Scientist: The target is 50S ribosomal protein L24 from Bertelyvirus: MSPTEVKKKIKVGSRVRIRKGTPVFAEGHGDKPVRTVARPSWVNVNTLTPRGKVGWIGSGNKQYLVAIGAIEDMEDFS

The starting antibody Fv is: VH: DVQLQESGPSLVKPSQTLSLTCSVTGDSITDGFWSWIRKFPGNRLEYMGYVDNQGSTQYNPSLKSRISITRDTSKNQYYLDLNSVTTEDTATYYCANAEGDYWGQGTLVTVSA VL: DIVLTQSPATLSVTPGNSVSLSCRASQSVGTDLHWYQQKSHESPRLLIKFASTLESGIPSRFSGSGSGTDFTLSINSVETEDFGMYFCQQDLFLPFTFGGGTKLEIK

Folding the sequences together gives this model.
């Protein structure tokens, strides 16, 4: 699925894959990445933000964010 | 030109539900992010929450049990419901796009017995 | 919650002089920090987005700087129409928050 198609379909509840090399930002660390994605990783979307971020709740019950353009794929589900 | 306008009652009794409508003209609400913000007496602003372009909502946790934001894309409107109000909810309520480019004029809602 | 602390609370200035308003965040917000003006009986007006980008239609005497936790709104040669409230706002992490405001008033 192209990045453009992913952007049109992504919503809260989607399961999405983050591209390798993507900087990940965490609540409490501001604009300093807490890690770079070492291999494509799946997350469950909790948040879409007005500034083009995609968020999930991860370790420590904290919000984690990536740019929406870093999403390379999403699951079909039912 | 995009325009937003709040409508609803100016006086609400304690324990009732405060219900407001934001009417949007000049563009469709379907692909946007749409927010409610309020200003208390004393010039304190609070971001209440928003509805995203897929219809999902994010709420300020201080309001999570009481707030609902919904939209009707066929009417090009979105809505605020705030349940179980108290006098602490007296404020001017604004609708705005989430980026803050467009604001309604604001509507004062007084919560009083 | 990310707390935005604005200082000073009130700033008295003679028209024609320049001023700077401070906004400090309790944790880094990168450049997801925006400035609004609100005059009496008006809605907020977006001035600066992303810390330093001037919104279309805003006079060039307004400028913004900073990143992370320390941000400044500058007004060169204040005009009488500039008096009112100024708020900073962050939208990096939920809940989105506003600063307490700075009142700009005539000296």
């Amino acid at each position: 699925m192209s990045p453009t198609e992913v952007k049109k379909k992504i919503k809260v509840g989607s399961r999405v894959r983050i591209r390798k090399g993507t900087p990940v930002f965490a609540e409490g660390h501001g604009d300093k990445p807490v890690r770079t994605v070492a291999r494509p990783s799946w997350v469950n979307v909790n948040t879409l933000t007005p500034r083009g971020k995609v968020g999930w709740i991860g370790s420590g019950n904290k919000q984690y964010l990536v740019a929406i353009g870093a999403i390379e794929d999403m699951e079909d589900f039912s | 030109d995009v325009q937003l306008q709040e409508s609803g009652p100016s006086l609400v009794k304690p324990s009732q539900t405060l219900s407001l409508t934001c009417s949007v003209t000049g563009d469709s609400i379907t692909d946007g992010f749409w927010s409610w913000i309020r200003k208390f007496p004393g010039n304190r602003l609070e971001y209440m929450g928003y509805v995203d372009n897929q219809g999902s909502t994010q709420y300020n946790p201080s309001l999570k049990s009481r707030i609902s934001i919904t939209r009707d894309t066929s009417k090009n409107q979105y809505y605020l419901d705030l349940n179980s109000v108290t006098t602490e909810d007296t404020a001017t309520y604004y609708c705005a796009n989430a980026e803050g480019d467009y604001w309604g004029q604001g509507t004062l809602v007084t919560v009083s017995a | 919650d990310i707390v935005l602390t604005q200082s000073p609370a009130t700033l008295s200035v003679t028209p024609g002089n320049s001023v700077s308003l401070s906004c400090r965040a309790s944790q880094s917000v990168g450049t997801d920090l925006h400035w609004y003006q609100q005059k009496s009986h008006e809605s907020p007006r977006l001035l600066i987005k992303f810390a330093s980008t001037l919104e279309s239609g805003i006079p060039s005497r307004f400028s913004g700087s900073g990143s992370g936790t320390d941000f400044t709104l500058s007004i060169n040669s204040v005009e009488t129409e500039d008096f009112g409230m100024y708020f900073c706002q962050q939208d990096l992490f939920l809940p989105f928050t506003f600063g307490g405001g700075t009142k700009l008033e005539i000296k």

Where does it sit?

Colleague: The heavy chain (HC) meets K8, K11, V12 and N46 through R51. The light chain (LC) shares that last stretch and reaches the A26 to D31 region, K53, Q63 and L65. Numbering is sequential along each chain, and residues without HC or LC are the target's. All structures and binding effects here are computed, not observed.

Scientist: LC H34 lies against R51 and hydrogen-bonds to it. Is LC H34Y favourable?

Colleague: No, it is predicted to be unfavourable. Tyrosine keeps both interactions, while LC F93 loses Q63. The larger ring may shift its neighbours.

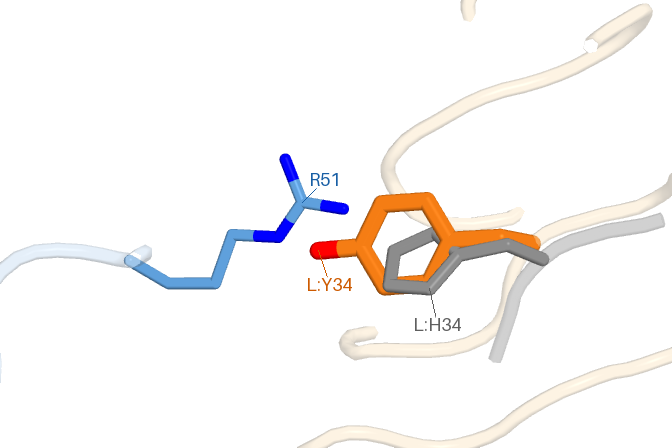
LC H34Y beside R51, with the old side chain gray, the new one orange and the target blue. These views use one predicted model apiece and draw its polar contacts as dashes; the discussion ignores those that don't recur across predictions.

Scientist: HC Y50 hydrogen-bonds to the L48 backbone and rests on P50. How does the HC Y50V mutant compare with the running best?

Colleague: Its predicted affinity falls far short. Valine cannot be placed reliably, so any explanation is tentative, but it lacks tyrosine's reach and hydroxyl.

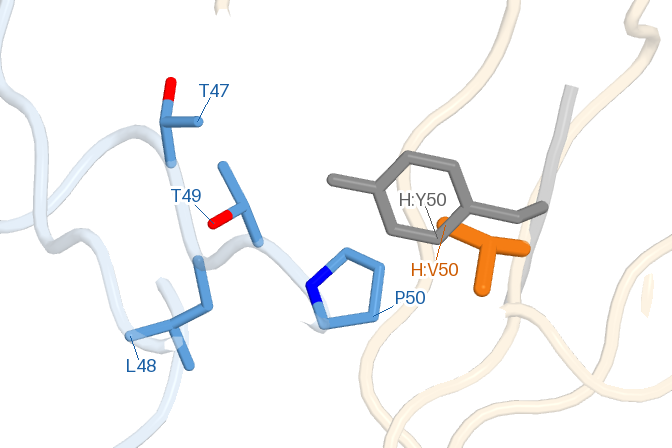
HC Y50V with target T47 through P50.

Scientist: HC F33 covers L48, T49 and P50. What consequence does HC F33L have?

Colleague: Modelled binding becomes much weaker. Leucine keeps only P50, and HC Q54 loses its bond to K8, although the LC gains contacts with D31. Spanning this stretch probably takes a broad ring.

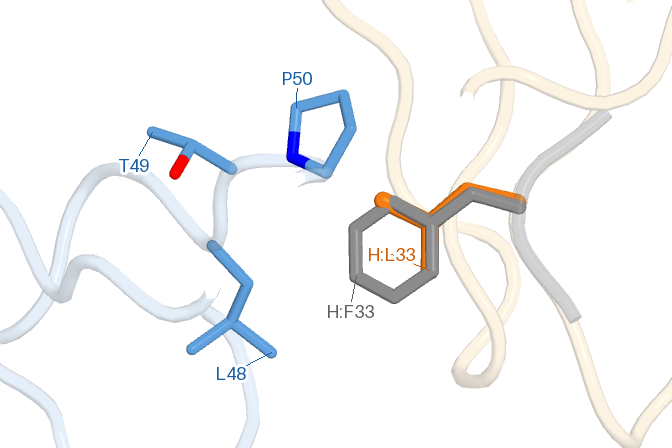
HC F33L with target L48, T49 and P50.

Scientist: Describe the effect of HC Y50N, replacing the tyrosine that contacts L48 and P50.

Colleague: Predicted affinity falls sharply. Asparagine makes no lasting contact, HC Q58 switches its bond from N46 to L48, and HC F33 loses T49 and P50. Polarity without reach seems insufficient.

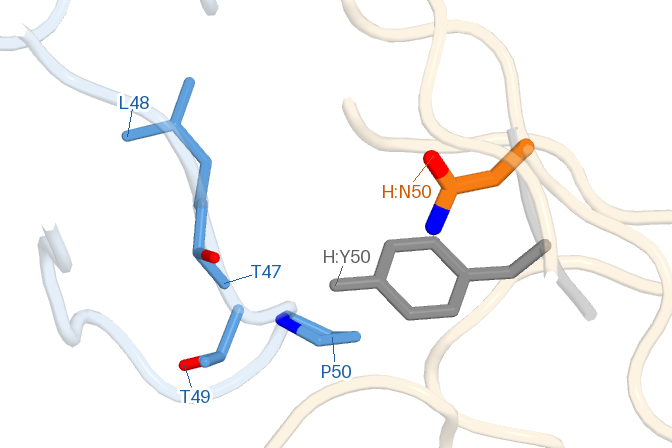
HC Y50N with target T47 through P50.

Scientist: HC S56 touches V12. Which direction does binding move with HC S56Q?

Colleague: Downward, in the prediction. Glutamine still touches V12, so the contacts don't explain the drop.

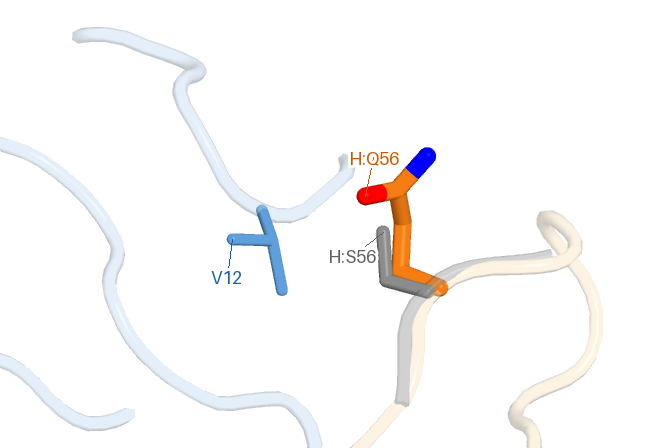
HC S56Q beside target V12.

Scientist: HC E99 contacts R51 and bonds to it through its own backbone, while LC L92 touches L65. Are HC E99T and LC L92F favourable together?

Colleague: Yes, they are predicted to be, and this becomes the running best. HC T99 loses the bond but touches P50 and R51. LC F92 meets F25, G30, D31 and K53, and LC S28 gains a backbone bond with D31. Broader packing may help, but neither change can be credited alone.

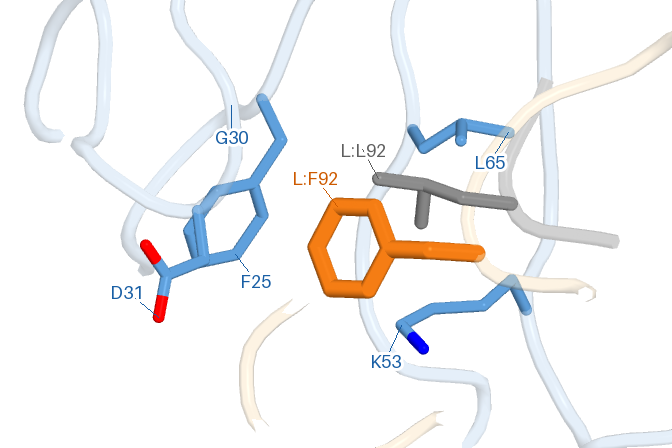
LC L92F with target F25, G30, D31, K53 and L65.

Scientist: LC F50 lies against R51. How does the LC F50L mutant compare?

Colleague: It closely matches the running best in predicted affinity, and isn't kept. Leucine also contacts R51, suggesting that a ring is optional here.

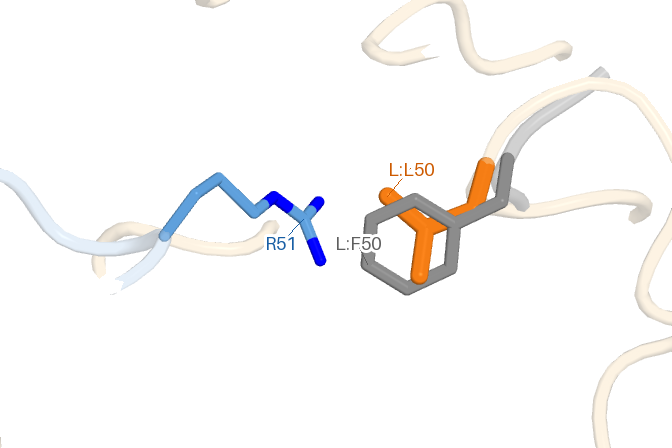
LC F50L beside target R51.

Scientist: HC T99 touches P50 and R51, and LC F92 meets F25, G30, D31 and K53. What follows from HC T99Q with LC F92T?

Colleague: Computed binding becomes weaker. HC Q99 adds hydrogen bonds to P50 and R51, but LC T92 only grazes Q63 and L65, and LC S28 loses its backbone bond with D31. Lost packing may outweigh the new bonds, though the changes aren't separated.

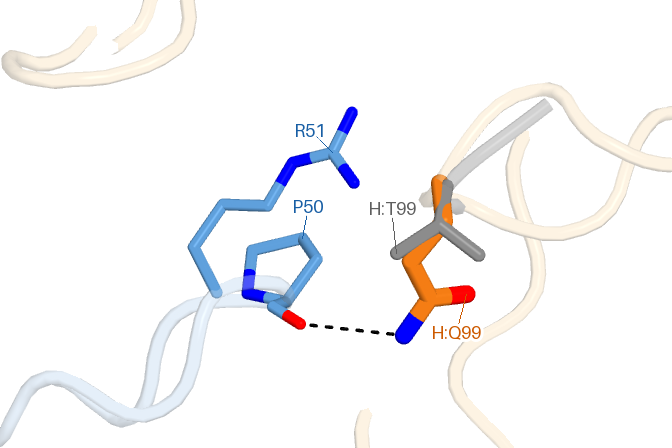
HC T99Q with target P50 and R51.

Scientist: HC F33 spans L48 to P50, and LC S28 hydrogen-bonds to D31. Describe the effect of HC F33G with LC S28Y.

Colleague: Predicted affinity falls steeply. LC Y28 trades its bonds for contact with F25, G30 and D31. Glycine holds nothing, and HC contacts with K11, V12 and N46 disappear. Given HC F33L, the missing ring is a likely contributor, but the tyrosine's share is unknown.

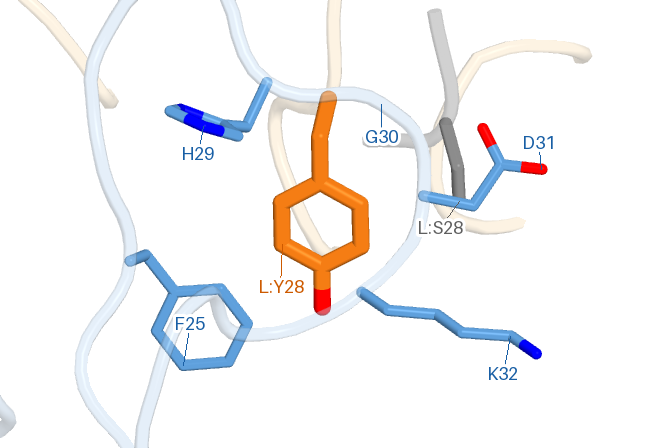
LC S28Y with target F25 and H29 through K32.

Scientist: LC L94 only brushes T47 and Q63. Which way does binding move with LC L94M?

Colleague: Upward, by prediction, making this the running best. Methionine has no persistent target contact, and LC Q27 loses its bond to G28, so the contacts leave the gain unexplained.

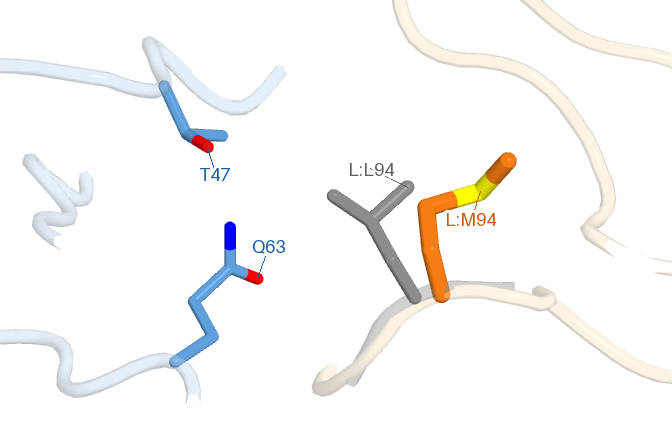
LC L94M with target T47 and Q63.

Scientist: LC F93 sits against F25, A26, E27, G30 and L65. Is LC F93W favourable?

Colleague: Yes, it is predicted to be favourable, and is carried forward. Tryptophan keeps those contacts, adds Q63 and hydrogen-bonds to the G30 backbone. Its larger ring system and NH donor probably suit this mix of hydrophobic surface and exposed backbone.

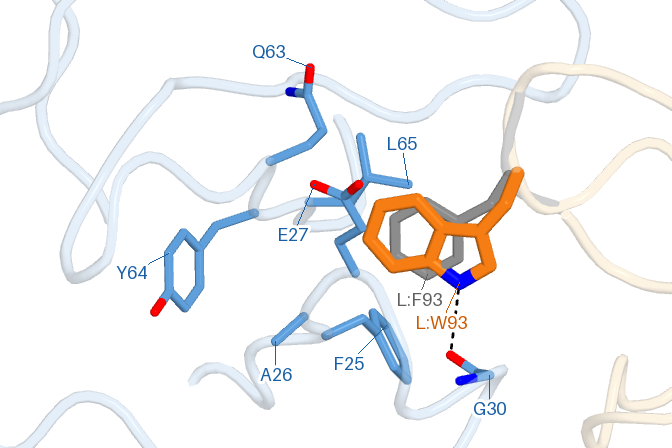
LC F93W with target F25, A26, E27, G30 and Q63 through L65.

Scientist: LC F96 rests on P50. How does the LC F96D mutant compare?

Colleague: It falls short of the running best in predicted affinity. Aspartate maintains no contact; a short, charged group is probably a poor partner for proline's nonpolar ring.

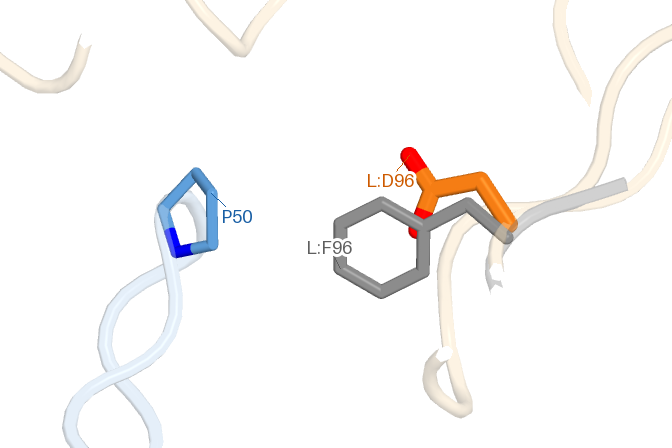
LC F96D beside target P50.

Scientist: HC Y50 still contacts L48 and P50. What does HC Y50A do?

Colleague: Modelled binding becomes much weaker. Alanine doesn't engage the target, HC Q58 leaves N46 and T47 for L48, and HC T99 loses P50. All three smaller replacements suggest that tyrosine's reach helps position this region.

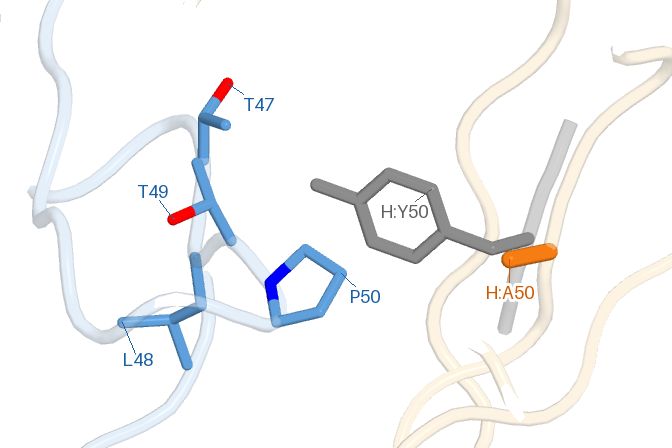
HC Y50A with target T47 through P50.

Scientist: LC F50 contacts R51, while LC W93 covers F25 to E27, G30, Q63 and L65. Describe the effect of LC F50K with LC W93V.

Colleague: Predicted affinity drops a long way. Lysine hardly reaches R51, valine just skims L65, and LC bonds to G30 and D31 are lost. Charge repulsion and lost aromatic surface could both contribute.

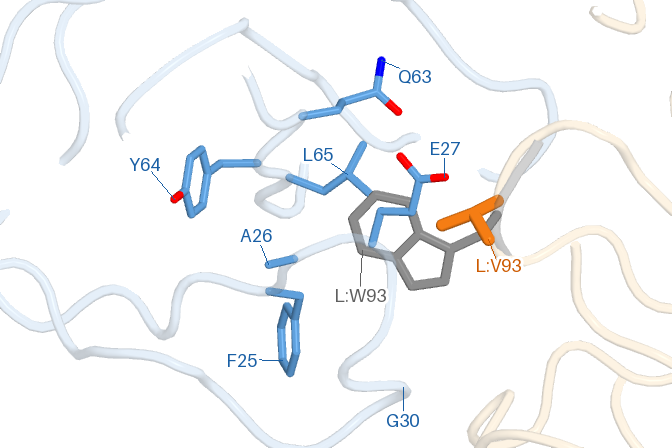
LC W93V with target F25, A26, E27, G30 and Q63 through L65.

Scientist: HC Q54 hydrogen-bonds to the K8 backbone and touches K11. Which way does binding move with HC Q54E?

Colleague: It stays about flat in the prediction, so glutamine remains. Glutamate keeps K11 but loses the bond, which may matter little or be offset by attraction to nearby lysines.

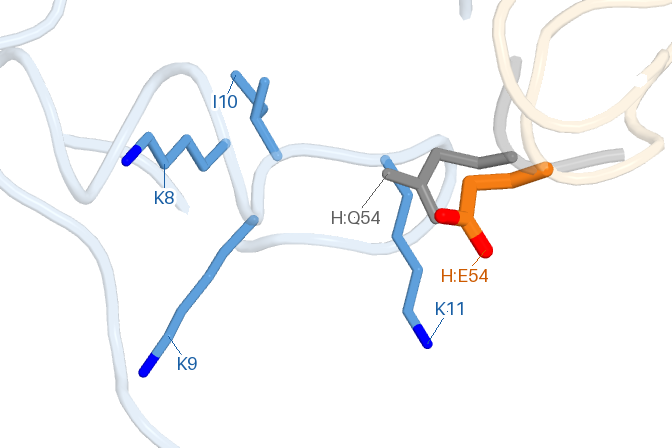
HC Q54E with target K8 through K11.

Scientist: Is LC W93R favourable, replacing the tryptophan that bonds to G30 and covers the F25 and L65 patch?

Colleague: No, it is predicted to be strongly unfavourable. Arginine makes only glancing contact with E27 and G28, and LC Q27 and LC S28 lose backbone interactions with the loop. A long, charged chain apparently cannot replace the flat aromatic face.

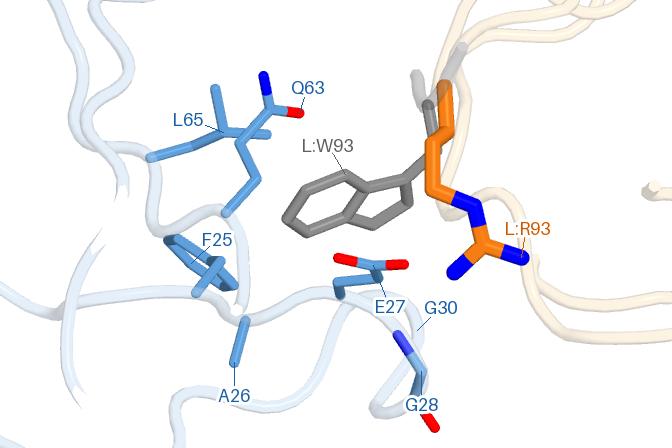
LC W93R with target F25 through G28, G30, Q63 and L65.

Scientist: Which design is best overall?

Colleague: The one carrying HC E99T, LC L92F, LC F93W and LC L94M. Its modelled interface is confident, and it is predicted to bind far better than the start: VH: DVQLQESGPSLVKPSQTLSLTCSVTGDSITDGFWSWIRKFPGNRLEYMGYVDNQGSTQYNPSLKSRISITRDTSKNQYYLDLNSVTTEDTATYYCANATGDYWGQGTLVTVSA VL: DIVLTQSPATLSVTPGNSVSLSCRASQSVGTDLHWYQQKSHESPRLLIKFASTLESGIPSRFSGSGSGTDFTLSINSVETEDFGMYFCQQDFWMPFTFGGGTKLEIK

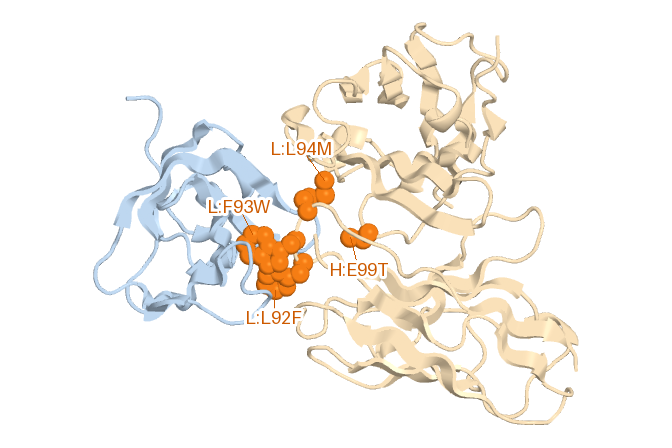
The final complex, with the target pale blue, the binder pale orange and changed side chains as orange spheres.

Scientist: What does this target want from a binder?

Colleague: The predictions favour aromatics on two patches. HC F33, HC Y50 and LC F96 cover L48 to P50, with the tyrosine also bonding to backbone. LC W93 covers the F25 to G30 region and L65, beside LC F92, which is supported only together with HC T99.

Around R51, they favour histidine over tyrosine at LC 34 and accept phenylalanine or leucine at LC 50; the salt bridge from LC D91 is present but untested. They prefer serine to glutamine at HC 56 and methionine to leucine at LC 94, for unclear reasons, while HC 54 takes glutamine or glutamate. Above all, they argue against shrinking the central aromatics or replacing LC W93 or LC F96 with charged residues.